Antibody substitutions at the surface of ExeA

The starting design was an antibody Fv that sat against the predicted type II secretory pathway ATPase ExeA, mainly through its three VH loops. Every structure here, like every gain, loss or tie in binding, was estimated by computation and not measured.

The target: MLIGEVAIYDFINATSEMASRFDLIAVPRWQYDETYLMLLDSLEAALPLARSSDLSNQPLARLIYSLSEGLIGEIVAIVTKAAVAATRSGSERITKATLDELRHVPISQRRNSALRESLL

The starting design: VH: EVQLVESGGGLVQPGGSLRLSCAASGFTLSNYEMNWVRQAPGKGLEWVGQIQRESKNYTTHYAESVKGRFTISRDDSKNSLYLQMNSLKTEDTAVYYCARDANVINNKYYWGQGTTVTVSS VL: DIVMTQTPLSLSVTPGQPASISCKSSQSNDDDDGPFFINWVLQKPGQSPQRLIYEESKRDSGVPDRFSGSGSGTDFTLKISRVEAEDVGVYYCMQSTYGMTFGQGTKLEIK

Here is the predicted structure of the unmutated complex.
Amino acid sequence: MLIGEVAIYDFINATSEMASRFDLIAVPRWQYDETYLMLLDSLEAALPLARSSDLSNQPLARLIYSLSEGLIGEIVAIVTKAAVAATRSGSERITKATLDELRHVPISQRRNSALRESLL
Amino acid sequence: EVQLVESGGGLVQPGGSLRLSCAASGFTLSNYEMNWVRQAPGKGLEWVGQIQRESKNYTTHYAESVKGRFTISRDDSKNSLYLQMNSLKTEDTAVYYCARDANVINNKYYWGQGTTVTVSS
Amino acid sequence: DIVMTQTPLSLSVTPGQPASISCKSSQSNDDDDGPFFINWVLQKPGQSPQRLIYEESKRDSGVPDRFSGSGSGTDFTLKISRVEAEDVGVYYCMQSTYGMTFGQGTKLEIK
Repeated sequence: MLIGEVAIYDFINATSEMASRFDLIAVPRWQYDETYLMLLDSLEAALPLARSSDLSNQPLARLIYSLSEGLIGEIVAIVTKAAVAATRSGSERITKATLDELRHVPISQRRNSALRESLL
Repeated sequence: EVQLVESGGGLVQPGGSLRLSCAASGFTLSNYEMNWVRQAPGKGLEWVGQIQRESKNYTTHYAESVKGRFTISRDDSKNSLYLQMNSLKTEDTAVYYCARDANVINNKYYWGQGTTVTVSS
Repeated sequence: DIVMTQTPLSLSVTPGQPASISCKSSQSNDDDDGPFFINWVLQKPGQSPQRLIYEESKRDSGVPDRFSGSGSGTDFTLKISRVEAEDVGVYYCMQSTYGMTFGQGTKLEIK
């Protein structure tokens, strides 16, 4: 077990508390605007990665937004999974390749994928 | 509309100090990296330094020529950016501009009109 | 630190003729350490710098379509398809995102 994986599990617990602290009951989708960049900065600052990923200053911001459809739970899940992958690979940085390799399916498309699989 | 207005320029002797201000309007200052840029008479544009947005913990960076002498600060509640200049040298004589950085969502940068600093005996 | 190098430093153009200004960066703008944006800025005599091109090729509002930007990696170009008298001034390439680093400037004159 990598030491970085233990730190990422602590991050997962902290992000659940962060979301509730912001009073996300009946949360609408985040808009793709500067407040979304501030959210990414906050999430990145809590990650136990040795290298900066610079999520809010790279095209990764748009990719994460596209995959999450602006839903806070999906944004946190994507960033968390990517951080785990970056720790396991030893790169200690989230990149486009890191996100692509997650093969994350946006929530609106999961119902369609489950339906197709059930027809086997 | 985005506006940036610099003030506080003037004549100062070598070794002296001066504080420049930049009043921002038309946007939420706390969401943006801000820069100071200068232009000496008859010379090109030169970056002086940057202060990052609130979510980046207001981290500052400086050109080597001013490091240790100049300090950038901001007061987001007043939509204001500042440049404290100490130990001024004649080569610091320039028009000083404040500038708003682009980011991946808002990819346009903006400039003020500038304020003139003259460092002369 | 990203260094921006412009050529030529001075350009004299007959009205109606094209002009081309080159800018070379010391780092690639599609590097793994994060991209940066290349911008083109015009400073007319006695005026503050004004935006022409942002994000390598996008014209700012009100900029005529005779101005075009292109390039990627380390090599970038500003082209003016037909130079007019109002185009006189100093053109700077500039990177943004990691501070604002400027080229030396290219002075455009009408001959």

Numbering runs sequentially along each chain. Antibody residues are marked VH or VL, and unmarked residues belong to the target.

In CDR-H1, VH Asn31 lay against Glu34 and VH Tyr32 hydrogen-bonded to it. In CDR-H2, VH Arg53 and VH Lys56 formed salt bridges with Asp41 and Asp54, respectively, and VH Ser55 hydrogen-bonded to Asp41. In CDR-H3, VH Asn103, VH Val104 and VH Ile105 gathered around Leu37. VL Asp33 paired with Arg93, and VL Pro35 rested on Gln58 and Pro59.

Round 1. Compared with the starting design, VH D101R/N106D ranked higher for predicted binding. VH Asp101 had no lasting contact, and the arginine just grazed Asn57, while VH 106 lost its faint touch on Glu34. These contacts hardly explained the gain, but the pose shifted, so the benefit may have been indirect. Both substitutions were carried forward as the running best.

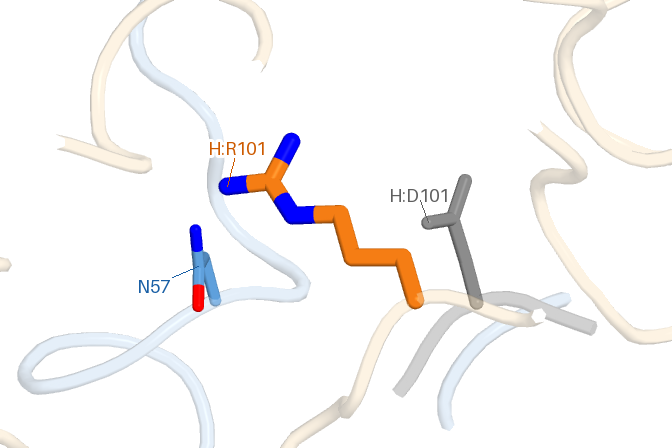
VH D101R near Asn57, with the old side chain in gray, the new one in orange and the target residue in blue. The close-ups each come from a single predicted structure, whose polar contacts are dashed; a bond that most other predictions lack is treated as absent in the text.

Round 2. Under VH E54K with VL P35K/F37Y, predicted affinity held about steady. Neither VH 54 nor VL 35 engaged the target in the running best or the variant. VL Phe37 had leaned on Gln58, and the tyrosine hydrogen-bonded to that residue's backbone, with no evident net benefit. The running best was unchanged.

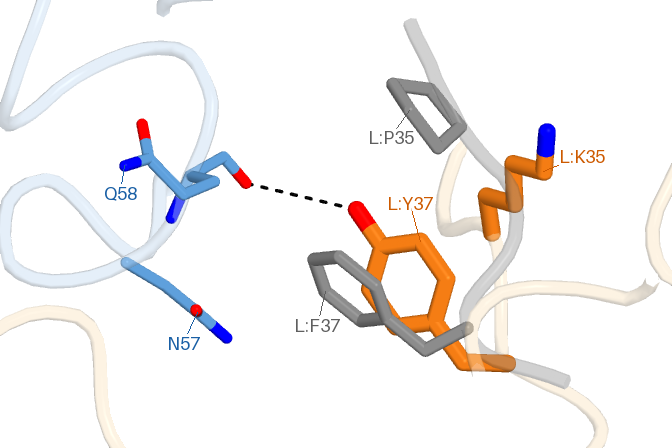
VL P35K/F37Y with Asn57 and Gln58.

Round 3. VH V104F with VL F37Y seemed to hurt modelled binding badly. VH Val104 had nestled among target Tyr32, Leu37, Asn57 and Gln58, and the variant could not be placed reliably. Since VL F37Y had been tolerated in round 2, the likelier problem was fitting a larger ring at VH 104 within this version of the loop. The variant was dropped.

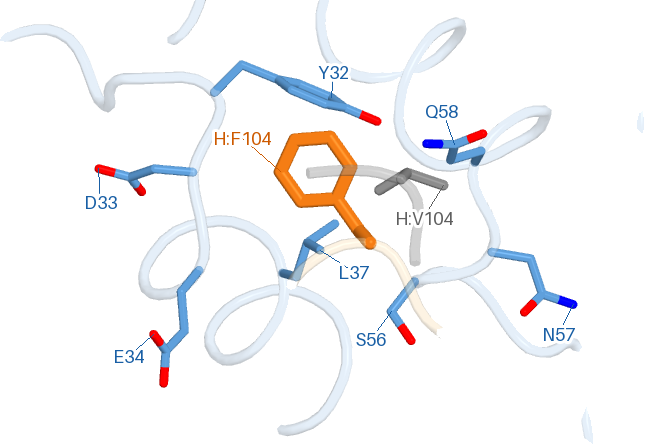
VH V104F among target residues including Tyr32, Leu37, Asn57 and Gln58.

Round 4. Predicted affinity after VH S55N with VL D30Y/D33N turned out far lower. VH Ser55 had fitted against Met38 and bonded to Asp41, whereas VL Asp30 had no stable partner and VL Asp33 only brushed Lys96. Losing the compact hydroxyl was a plausible cause, though no dependable pose emerged to confirm it. Nothing was kept.

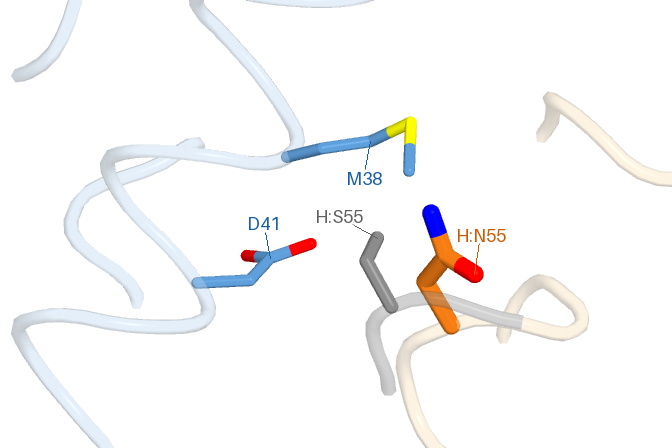
VH S55N beside Met38 and Asp41.

Round 5. Against the running best, VH Y32E/V104G ranked far lower for predicted binding. The tyrosine's hydrogen bond to Glu34 gave way to two negative charges close together. Glycine, lacking a side chain, only skimmed target Tyr32 and Gln58, and the antibody shifted. Repulsion and lost packing probably both mattered, and the pair was discarded.

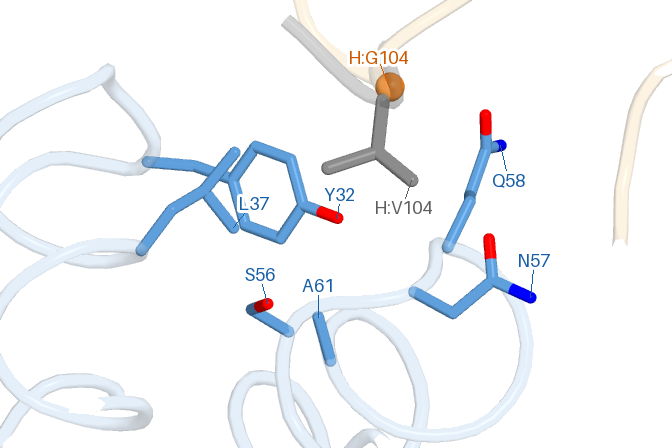
VH V104G with target residues including Tyr32, Leu37 and Gln58.

Round 6. With VH Y32L/N103D, computed affinity went down sharply. Leucine could not hydrogen-bond to Glu34 and scarcely reached it, while VH 103 lost its slight contact with Leu37. In the altered pose, VH Val104 left Asn57 and Gln58 for Asp33 and Glu34, arguably poor company for a nonpolar side chain. The running best stood.

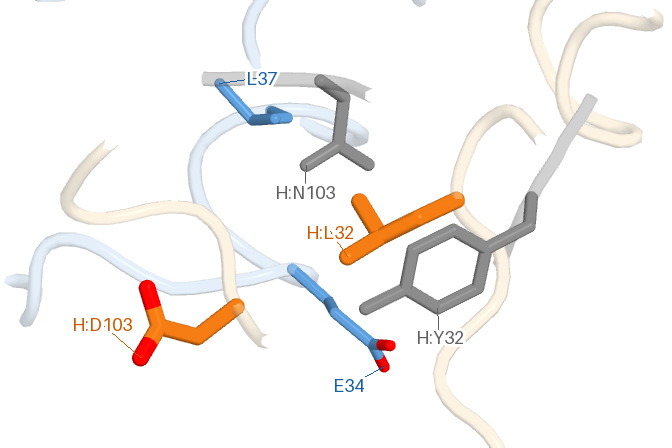
VH Y32L/N103D near Glu34 and Leu37.

Round 7. VH R53I/S55R appeared to do predicted binding considerable harm. VH Arg53 had paired with Asp41 and hydrogen-bonded to Ser56, whereas isoleucine merely grazed Glu34. The new VH Arg55 took over the Asp41 salt bridge, but the pose moved, and despite gains elsewhere, CDR-H1 lost packing and a hydrogen bond at Glu34. Relocating the charge apparently did not replace the original geometry, and the variant was set aside.

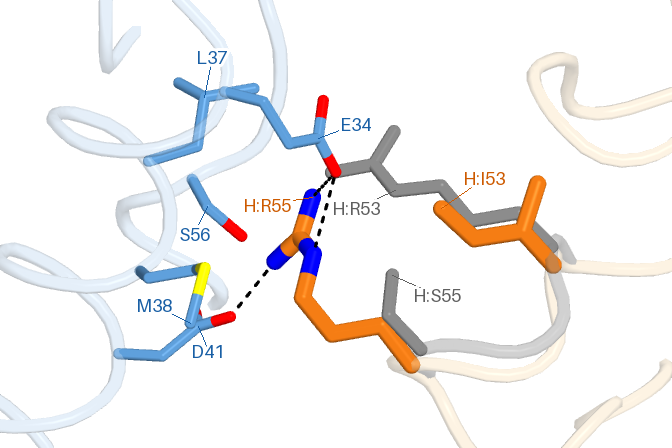
VH R53I/S55R with Glu34, Met38, Asp41 and Ser56, the old binder superimposed on the new pose.

Round 8. Expected affinity following VH Y32K/R53Y/V104Y came out much lower. The original residues had held Glu34, Asp41 and the patch around Leu37, respectively, so all three VH loops were disturbed at once. With no trustworthy pose, the loss could not be apportioned. None of the three was retained.

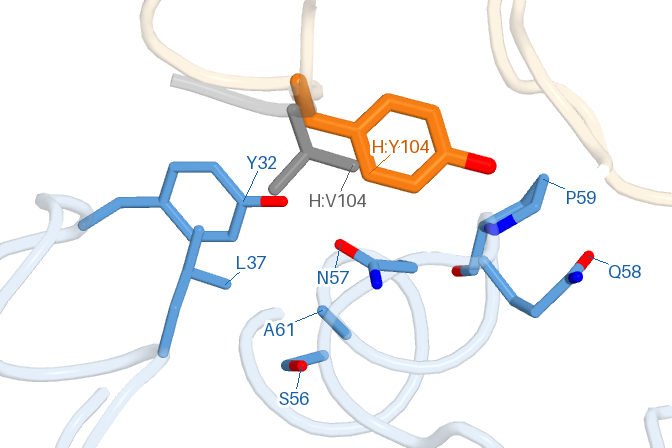
VH V104Y amid target residues including Tyr32, Leu37, Gln58 and Ala61.

Round 9. Set beside the running best, VL G34F/F37Y/M100L ranked far lower for computed binding. Where glycine had made no lasting contact, VL Phe34 lay against Pro59, Leu60 and Lys96. VL Tyr37 kept Gln58 and added Pro59, and VL 100 stayed off the target. Further contacts formed, but VH Val104 lost Asn57 and VH Ile105 lost Leu37. The contacts did not readily explain so large a drop. The substitutions were left behind.

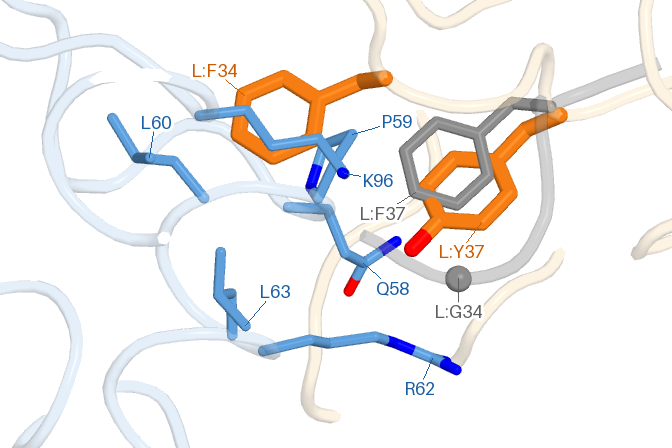
VL G34F/F37Y with Gln58, Pro59, Leu60 and Lys96, the old binder overlaid on the new pose.

Round 10. Under VH R53E/V104L, modelled affinity fell steeply. Glutamate put a negative charge where arginine had paired with Asp41, making repulsion a reasonable suspect. Leucine also changed the shape presented to Leu37 and its neighbors, but the variant had no reliable pose in which to examine either effect. It was not adopted.

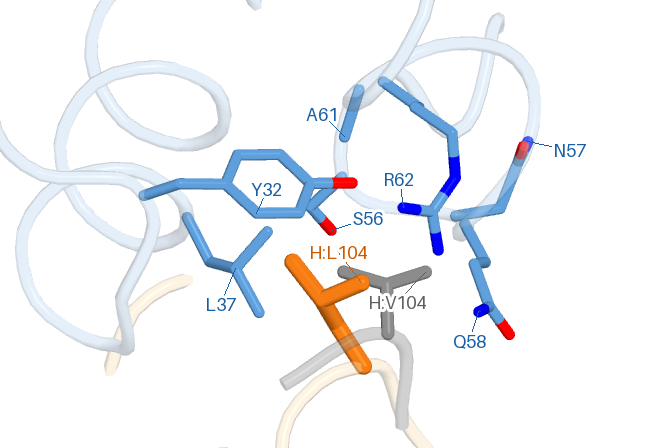
VH V104L with target residues including Tyr32, Leu37, Asn57 and Gln58.

Round 11. VH R53Y/R101L/I105L looked very damaging to predicted binding. It removed the arginine that bridged to Asp41 and the one that brushed Asn57, and reshaped the side chain lying across target Tyr32, Asp33, Glu34 and Leu37. The new contacts were uncertain, but losing two positive charges against an acidic surface was plausibly costly. The running best remained.

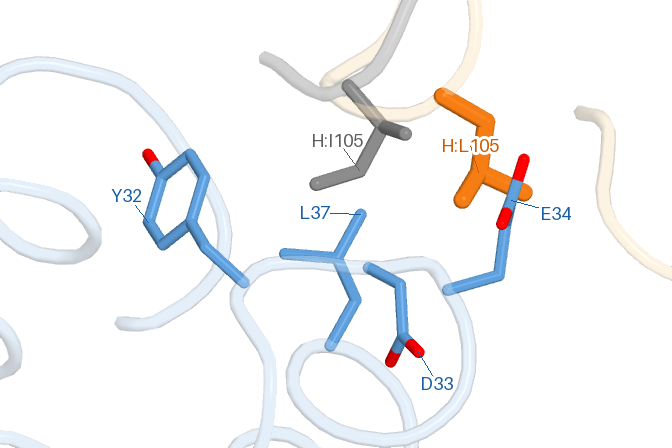
VH I105L with target Tyr32, Asp33, Glu34 and Leu37, the variant superimposed on the earlier design's pose.

Round 12. Computed affinity after VL N29S/F37Y turned out essentially unchanged. VL 29 had no steady partner before or after. As in round 2, VL Tyr37 exchanged packing against Gln58 for a hydrogen bond to its backbone, seemingly an even trade. Neither substitution was taken up.

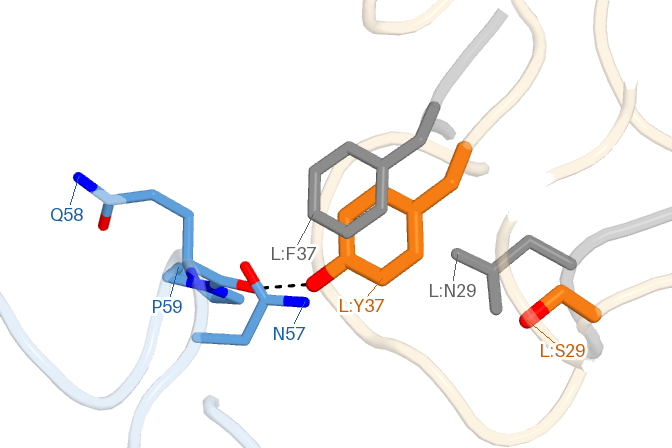
VL N29S/F37Y with Asn57, Gln58 and Pro59.

Round 13. Relative to the running best, VH S55L with VL D31N/D32T ranked much lower for predicted binding. Leucine could not supply the serine's hydrogen bond to Asp41. VL Asp31 had lightly touched Arg93, and VL Asp32 had skimmed Thr95 and Ala97. No convincing pose emerged. As in round 4, the serine was the likelier loss, but both rounds also removed VL negative charges. This variant was dropped.

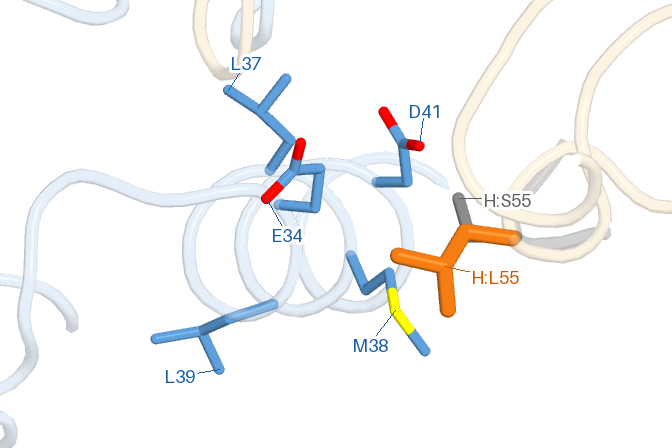
VH S55L near Leu37, Met38 and Asp41, the variant overlaid on the earlier design's pose.

Round 14. With VH N31Y/V104K, expected affinity went far down. VH Asn31 had rested on Glu34 and VH Val104 on the Leu37 patch, and their replacements could not be located with confidence. A charged lysine may have suited that partly nonpolar patch poorly, although the bulky tyrosine could also have contributed. Neither was kept.

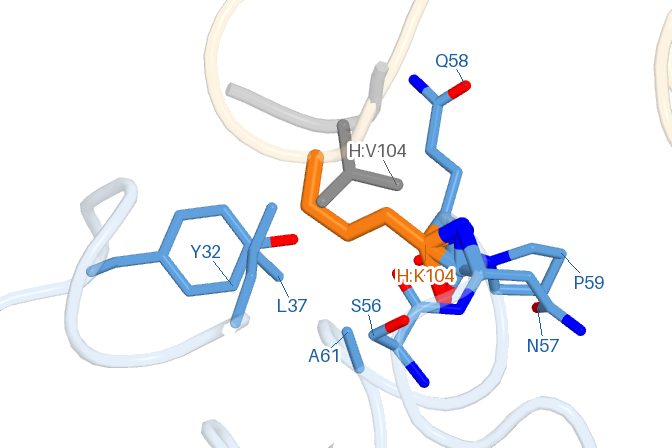
VH V104K among target residues including Tyr32, Leu37, Gln58 and Ala61.

Round 15. VH V104F/I105L with VL F37Y seemed to help predicted binding. In a shifted pose, VH Phe104 kept the valine's contacts with target Tyr32, Leu37 and Gln58, gave up Asn57, and added Asp33, Tyr36, Ala61 and Ser56, the last with a backbone-to-backbone hydrogen bond. VH Leu105 retained only Asp33 and Glu34, and VL 37 moved from Gln58 to Asn57 and Pro59. VH Lys56 gained a salt bridge to Glu44, while VH Tyr32 lost its bond to Glu34. Only VH I105L separated this variant from round 3, so leucine made the difference in this setting, perhaps because its branching left room for the ring. All three substitutions were carried forward.

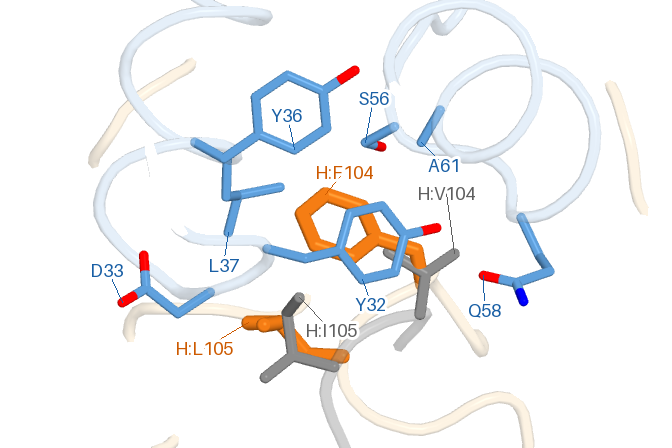
VH V104F/I105L with target Tyr32, Asp33, Tyr36, Leu37, Ser56, Gln58 and Ala61.

The best design overall combined VH D101R/V104F/I105L/N106D with VL F37Y. It ranked far above the start for predicted binding, and its interface was modelled with moderate confidence.

Its sequence: VH: EVQLVESGGGLVQPGGSLRLSCAASGFTLSNYEMNWVRQAPGKGLEWVGQIQRESKNYTTHYAESVKGRFTISRDDSKNSLYLQMNSLKTEDTAVYYCARRANFLDNKYYWGQGTTVTVSS VL: DIVMTQTPLSLSVTPGQPASISCKSSQSNDDDDGPFYINWVLQKPGQSPQRLIYEESKRDSGVPDRFSGSGSGTDFTLKISRVEAEDVGVYYCMQSTYGMTFGQGTKLEIK

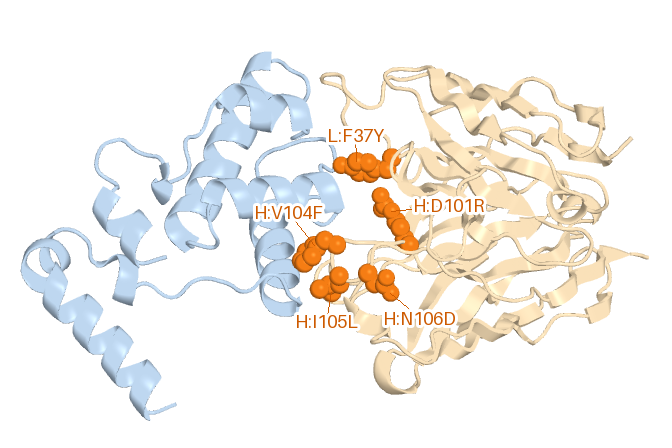
The whole final complex, with the target in pale blue, the binder in pale orange and side chains that differ from the start as orange spheres.

The predictions favored positive charge facing the target's acidic residues: VH Arg53 at Asp41, VH Lys56 at Glu44 and Asp54, and VH Arg101, which arrived together with VH Asp106 and eventually paired with Asp54. They also favored a small hydrogen-bonding serine at VH 55. For the patch around target Tyr32, Tyr36 and Leu37, they preferred nonpolar side chains in CDR-H3, with phenylalanine at VH 104 succeeding only beside leucine at VH 105. VL 37 accepted either phenylalanine or tyrosine.

The things to avoid, all inferred from combined substitutions, were replacing VH Arg53, enlarging VH Ser55, placing an acid beside Glu34 or Asp41, and putting glycine or a charge at VH 104. Extra VL packing was no guarantee of better predicted binding, and VH 104 and VH 105 were best chosen as a pair.